# Side-chain swaps in a minibinder for CcmA

The target is the cell shape determination protein CcmA from Azospira.

Target sequence: MKNIKGSRFGSGGLPPMQGVIPASATLHGDLEFSGGLWVDGHVRGDLRGREGQDPVLVINHDASIKGHLIADHIIVHGTVSGGIEARASLTLGPSARVRGGHIRYGEVSIAEGATVSGQMHCTALPGEAPAATEAPRRVTKVRSAG

Starting binder sequence: SSFFENLKEASKKFDELLEKAKKGNVEFKFELMGKEFEYKGSSDKEEIEEFYKKVLQFIFENA

This is the structural model for those sequences.
Amino acid sequence: MKNIKGSRFGSGGLPPMQGVIPASATLHGDLEFSGGLWVDGHVRGDLRGREGQDPVLVINHDASIKGHLIADHIIVHGTVSGGIEARASLTLGPSARVRGGHIRYGEVSIAEGATVSGQMHCTALPGEAPAATEAPRRVTKVRSAG
Amino acid sequence: SSFFENLKEASKKFDELLEKAKKGNVEFKFELMGKEFEYKGSSDKEEIEEFYKKVLQFIFENA
Repeated sequence: MKNIKGSRFGSGGLPPMQGVIPASATLHGDLEFSGGLWVDGHVRGDLRGREGQDPVLVINHDASIKGHLIADHIIVHGTVSGGIEARASLTLGPSARVRGGHIRYGEVSIAEGATVSGQMHCTALPGEAPAATEAPRRVTKVRSAG
Repeated sequence: SSFFENLKEASKKFDELLEKAKKGNVEFKFELMGKEFEYKGSSDKEEIEEFYKKVLQFIFENA
């Protein structure tokens, strides 16, 4: 059994930003990772963070992904064409461009300027405080004409 | 969650820093999780990205 590292340790834990896909690179194929993955380049395939390892995926401004993103926390500054499964949280920066079929998250932040096209599904458990949002009307109402 | 709020704030500061850096050398300061972060350097995107990675590293290590 491999113990979880870098999630709740406090001191001496594993560095969470272990992986980098550089701007000059294009990855063809799927990648499974743990901890943090920083993407500056291009990916044609799926990026899958190992469950129970607190995976964080950062898509930088110039990066482009064509495929599915699966992680606990996903931060998008660049372009994603494909599905997103952010098991806990999704953050879309102002330059984010997301064109996907299904976008799943527990919590979400969408900056002014971000473009999102697709079906958004909040997977937060019952008992979360969704009353401050008319979430289906505010979040899932994505304009494709934009 | 406080972890999500910190990731969100770090992302916002990164974008703010990139915007300020469009005009050349930049000084940029903010506080997150009780720590003051300061960037004082060039508009080099790679240098700014290294700073952002340090902020994320701090969030992960202290979450």

Every structure and binding effect described here is predicted by computation, not measured.

## 1. D15S

Q: In which direction does D15S push predicted binding?

A: Nowhere; it stays about level. Binder D15, in the first helix, rests against target P94, and the smaller serine does too. Elsewhere, binder F60 gains a backbone hydrogen bond with target L14, to no net benefit. Aspartate's charge seems dispensable in this setting, and we keep the starting design.

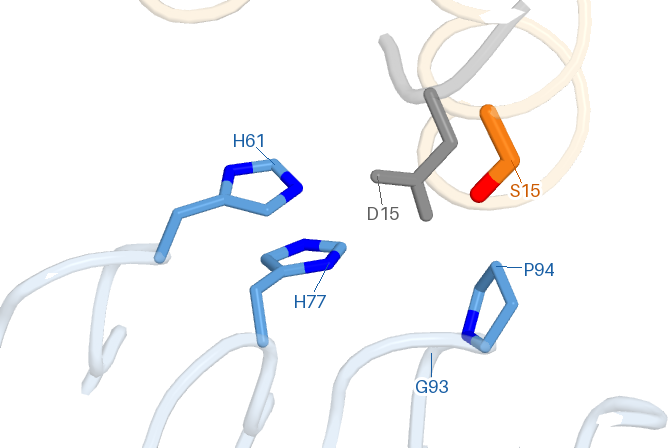
D15S beside target H61, H77 and P94, with the old side chain gray, the new one orange and target residues blue. Each close-up shows one of several predicted models, with close polar atoms joined by dashes; the text counts only contacts that most of the models share.

## 2. K53A

Q: Pick the word for the K53A variant's predicted binding: stronger or weaker?

A: Weaker. Binder K53, in the second helix, lies against target W38. Lysine's long carbon chain can cover an aromatic ring in a way that alanine's methyl group cannot. That may matter, but the variant cannot be placed reliably on the target, so the cause is uncertain. K53 stays.

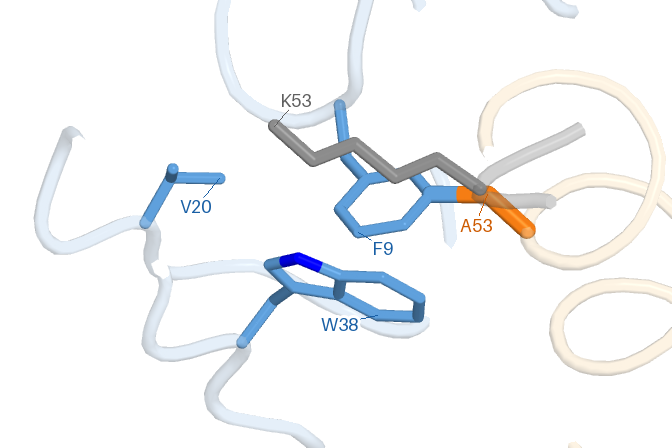
K53A with target F9, V20 and W38.

## 3. Q57N

Q: With Q57N, is modelled binding tightened or loosened?

A: Tightened, by the look of it. Binder Q57, in the second helix, touches target P16. Asparagine keeps that contact, adds target M17 and hydrogen-bonds to its backbone. Binder K45 and F60 also pick up target H61 and L14, respectively. Being one carbon shorter probably puts the amide where this target loop can use it. We carry Q57N forward.

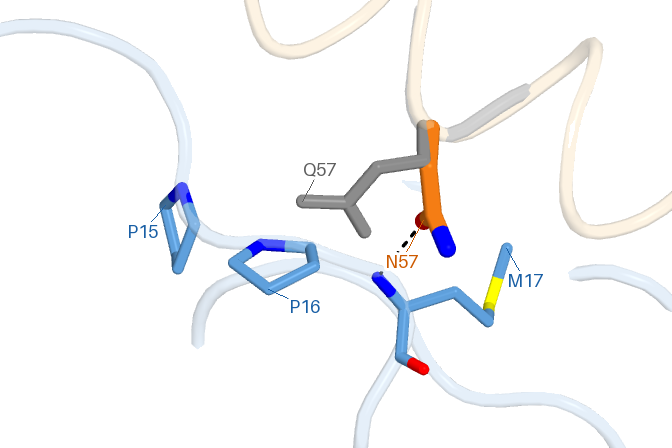
Q57N alongside target P15, P16 and M17.

## 4. L7K

Q: What does L7K do to binding?

A: It is predicted to weaken binding greatly. Binder L7, in the first helix, nestles against H73 and I75 on a target strand. With lysine, no trustworthy arrangement of the complex emerges. A likely reason is the cost of taking a charged group out of water and pressing it against a largely nonpolar patch. We keep leucine.

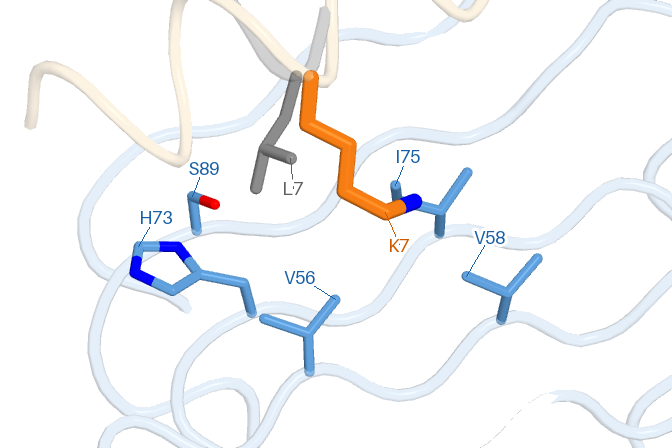
L7K, laid onto the earlier design's pose, near target V56, H73 and I75.

## 5. F60M

Q: In which direction does F60M push predicted binding?

A: Upward, by a long way. Binder F60, late in the second helix, meets target L14, P16, M17 and V56. Methionine keeps the last three, while the packing against L14 gives way to a hydrogen bond between backbones. That bond also appeared with D15S without benefit, so a flexible chain fitting better than a rigid ring may be the larger part of the story. The best design so far is now Q57N+F60M.

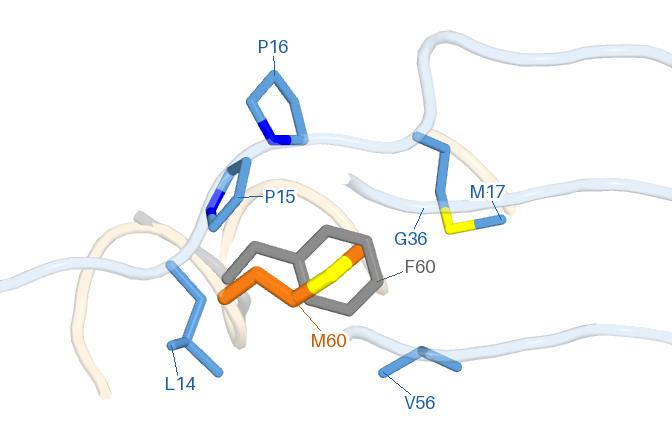
F60M among target L14, P16, M17 and V56.

## 6. K53M

Q: Is the K53M variant's computed binding stronger or weaker?

A: Much weaker. Methionine might seem able to replace binder K53 against target W38, since it is also long and unbranched, yet the variant finds no dependable placement. Length alone evidently falls short. Lysine's charge may count too, although no contact shows how. K53 remains.

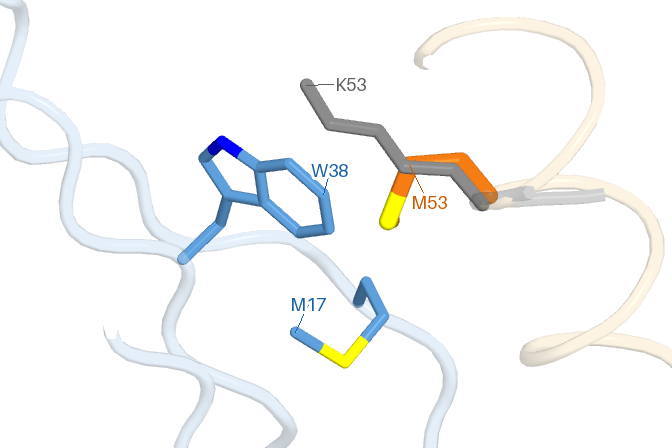
K53M, overlaid on the earlier design's pose, with target M17 and W38.

## 7. E49L

Q: Does E49L tighten or loosen the predicted hold on the target?

A: It loosens it sharply. Binder E49, in the second helix, touches target W38 and hydrogen-bonds to target N60, but sits near the like charge of target D40. Leucine removes that repulsion and touches both W38 and N60, yet its side chain cannot hydrogen-bond. Losing the polar link apparently outweighs any relief, and the swap is dropped.

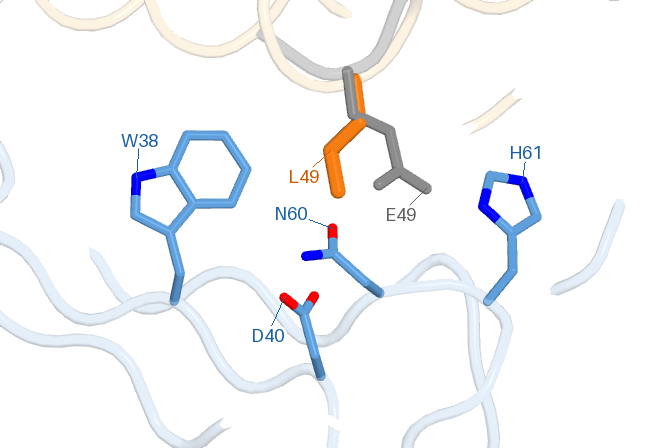
E49L next to target W38, D40 and N60.

## 8. Y52L

Q: What is Y52L expected to do to binding?

A: Weaken it severely. Binder Y52, in the second helix, leans on target W38 and H77 and hydrogen-bonds to the histidine. Leucine makes no lasting contact with the target. Binder S11 gains a hydrogen bond to H77 and binder L56 meets W38, but the binder's contacts with target L14 disappear. Tyrosine's reach, ring and hydroxyl seem well matched to this site, so it stays.

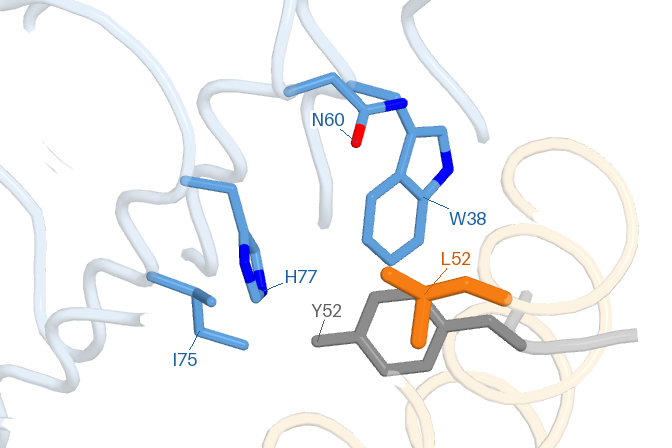
Y52L with target W38, N60, I75 and H77.

## 9. N57I

Q: Which way does N57I move modelled binding?

A: Steeply downward. Isoleucine still touches target M17, but loses asparagine's hydrogen bond to that residue's backbone and its contact with target P16. Binder F3, M60 and A63 also let go of target L14. This suggests that the short amide helps hold the whole loop in place, which a branched hydrocarbon cannot do. We keep N57.

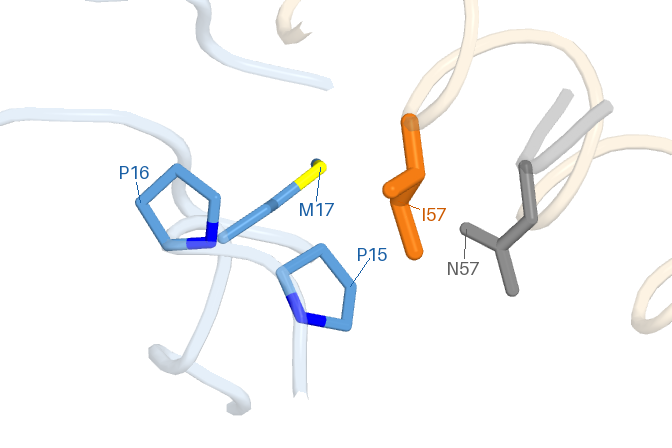
N57I beside target P15, P16 and M17.

## 10. M60Y

Q: Stronger or weaker: which describes predicted binding for M60Y?

A: Weaker, by a wide margin. Tyrosine touches target L14 and V56, but gives up methionine's contacts with target P16 and M17 and the backbone hydrogen bond to L14. Binder A63 loses L14 as well. Both phenylalanine and tyrosine trail methionine here, which points to a site better served by a slim, adaptable chain. M60 stays.

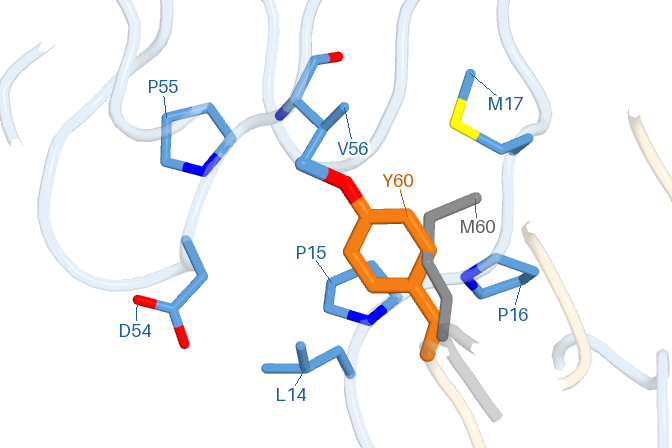
M60Y amid target L14, P16, M17 and V56.

## 11. E49N

Q: With E49N, is binding tightened or loosened?

A: Tightened, according to the prediction. Asparagine preserves glutamate's contact with target W38 and its hydrogen bond to target N60, without putting a negative charge near target D40. Compare leucine, which removed the charge but sacrificed the bond: this position appears to need a neutral side chain that is still polar. E49N joins Q57N+F60M in the best design so far.

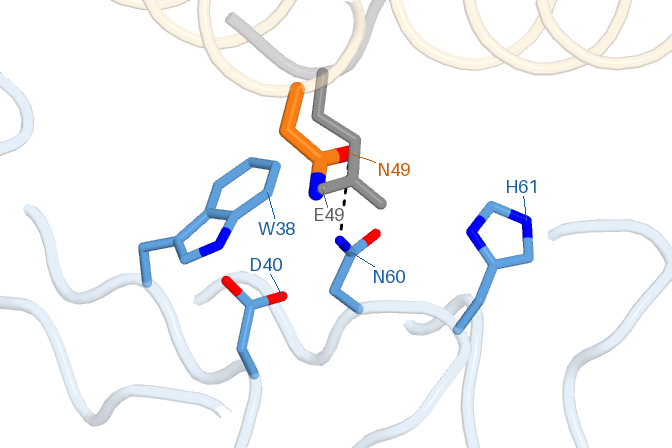
E49N near target W38, D40 and N60.

## 12. K53P

Q: What does K53P do to computed binding?

A: It weakens it drastically. Proline keeps lysine's contact with target W38 and adds target M17, while binder F14 reaches W38 and binder N49 hydrogen-bonds to target D40. However, binder N57 loses target P16, and binder F3 and M60 lose target L14. Proline lacks the backbone NH that a helix relies on, so it may distort the second helix and disturb the grip on the loop. Lysine is retained.

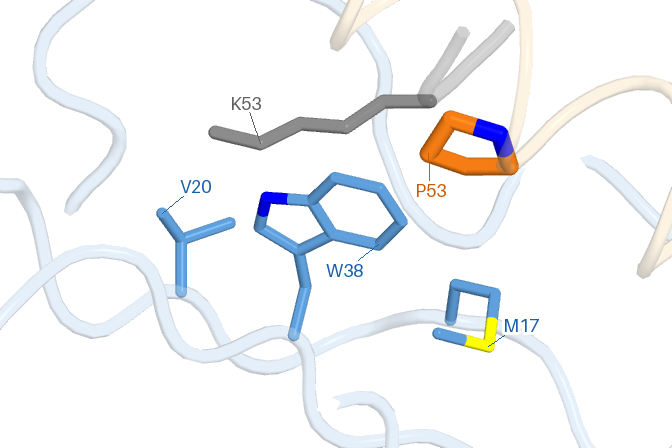
K53P with target M17, V20 and W38.

## 13. D15L

Q: In which direction does D15L send predicted binding?

A: Far downward. In the best design so far, binder D15 hydrogen-bonds to target H61 as well as touching target P94. Leucine keeps only the proline contact. Serine was tolerated earlier, but it is small and polar, and the starting design had no such bond to lose. A nonpolar group probably suits this spot by the histidine poorly, and the swap is set aside.

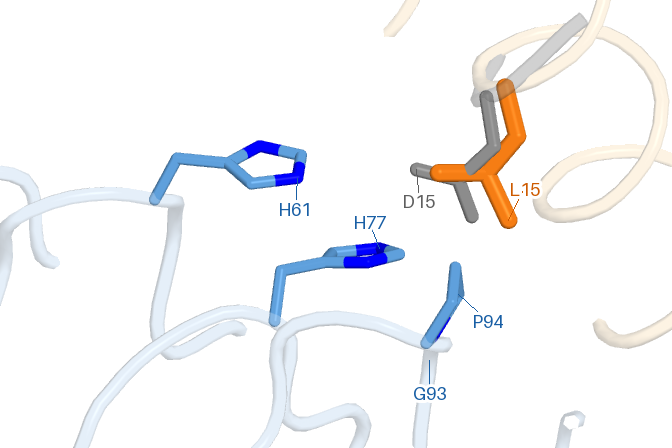
D15L alongside target H61, H77 and P94.

## 14. L56W

Q: Choose a word for the L56W variant's expected binding: stronger or weaker?

A: Weaker, and greatly so. Binder L56, in the second helix, only grazes target M17, W38, V58 and I75. Tryptophan presses against target G36, L37, W38 and V58, but the binder shifts position. Its F3 and K45 gain contacts, while its S1 loses a hydrogen bond to target E107 and its F4 parts from target S109. The large ring seems to fit only by unseating other parts of the interface. L56 stays.

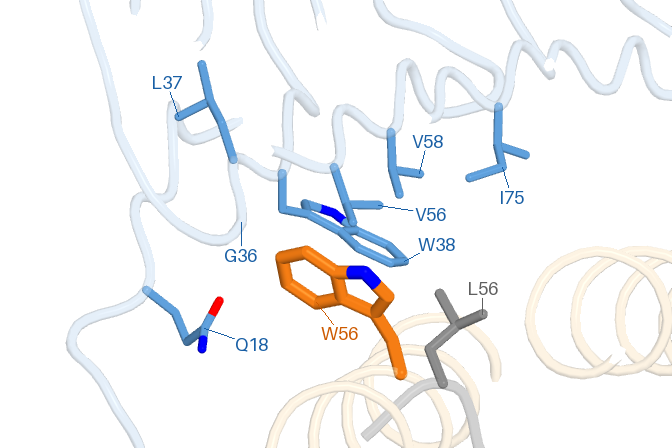
L56W among target G36, L37, W38 and V58.

## 15. D15E

Q: Does D15E tighten or loosen modelled binding?

A: It tightens it, by the look of things. Glutamate keeps the hydrogen bond to target H61 and the contact with target P94, and adds a hydrogen bond to target H77. Its extra carbon plausibly lets it span both histidines. Elsewhere, the binder trades its contacts with target L14 for new ones at target V56, M17 and P15, so the backbone bond from binder M60 looks dispensable. We carry D15E forward.

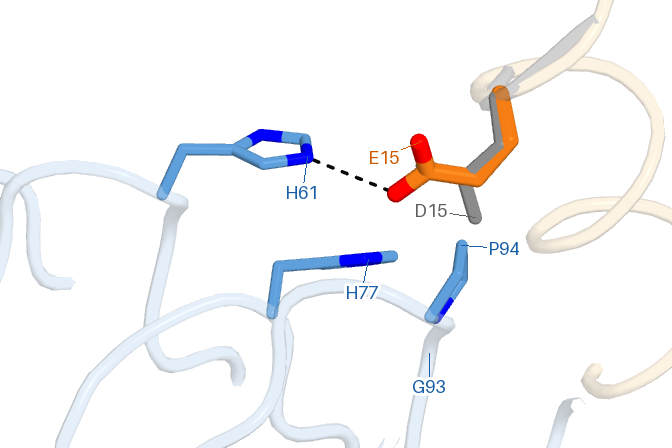
D15E with target H61, H77 and P94.

## 16. S11Y

Q: What does S11Y do to binding?

A: It is predicted to weaken binding a great deal. Binder S11, in the first helix, just brushes target I75, H77 and T91. Tyrosine spreads over target H77, T91, G93, P94 and A111. Distant contacts rearrange too: target L14 is regained, while binder L56 loses target M17 and binder N57 loses target P15. These contacts do not clearly explain the loss, though crowding is a possibility. Serine stays.

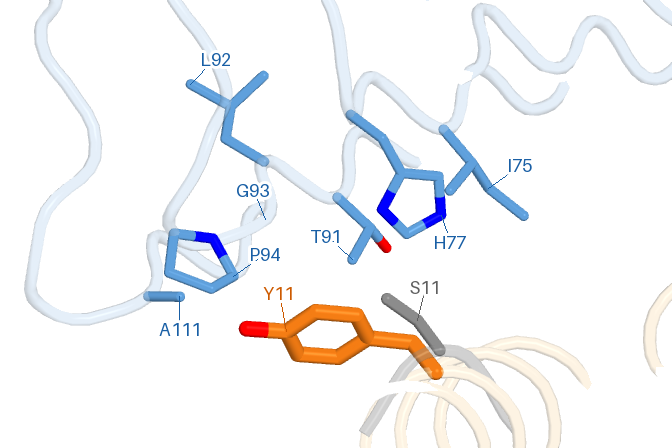
S11Y beside target H77, T91, P94 and A111.

## What this target wants from a binder

The best design overall is D15E+E49N+Q57N+F60M, which is predicted to bind far more strongly than the starting design.

Final binder sequence: SSFFENLKEASKKFEELLEKAKKGNVEFKFELMGKEFEYKGSSDKEEINEFYKKVLNFIMENA

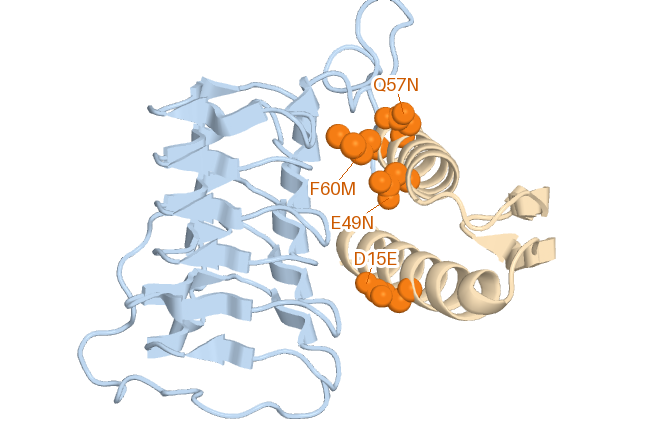
The whole final complex, with the target pale blue, the binder pale orange and the side chains that differ from the start as orange spheres.

Along the binder's first helix, the predictions favor nonpolar L7 against target H73 and I75, a small residue at 11, and glutamate at 15 to reach target H61 and H77. Binder F3, F4, K8 and F14 also line the interface, and K45 in the second helix forms a salt bridge with target D62, but these positions were not varied.

Along the second helix, they favor neutral, polar N49 bonding to target N60, Y52 spanning target W38 and H77, and K53 against W38. Toward the target loop around P16 and M17, they favor medium-sized L56, the short amide of N57 to bond with the loop's backbone, and flexible M60 over an aromatic ring.

They argue against a positive charge at binder position 7, a negative one near target D40, and alanine, methionine or proline at 53. They also disfavor nonpolar replacements for the hydrogen-bonding residues at 15, 49, 52 and 57, and large rings at 11 or 56, where touching more of the target comes with much weaker predicted binding.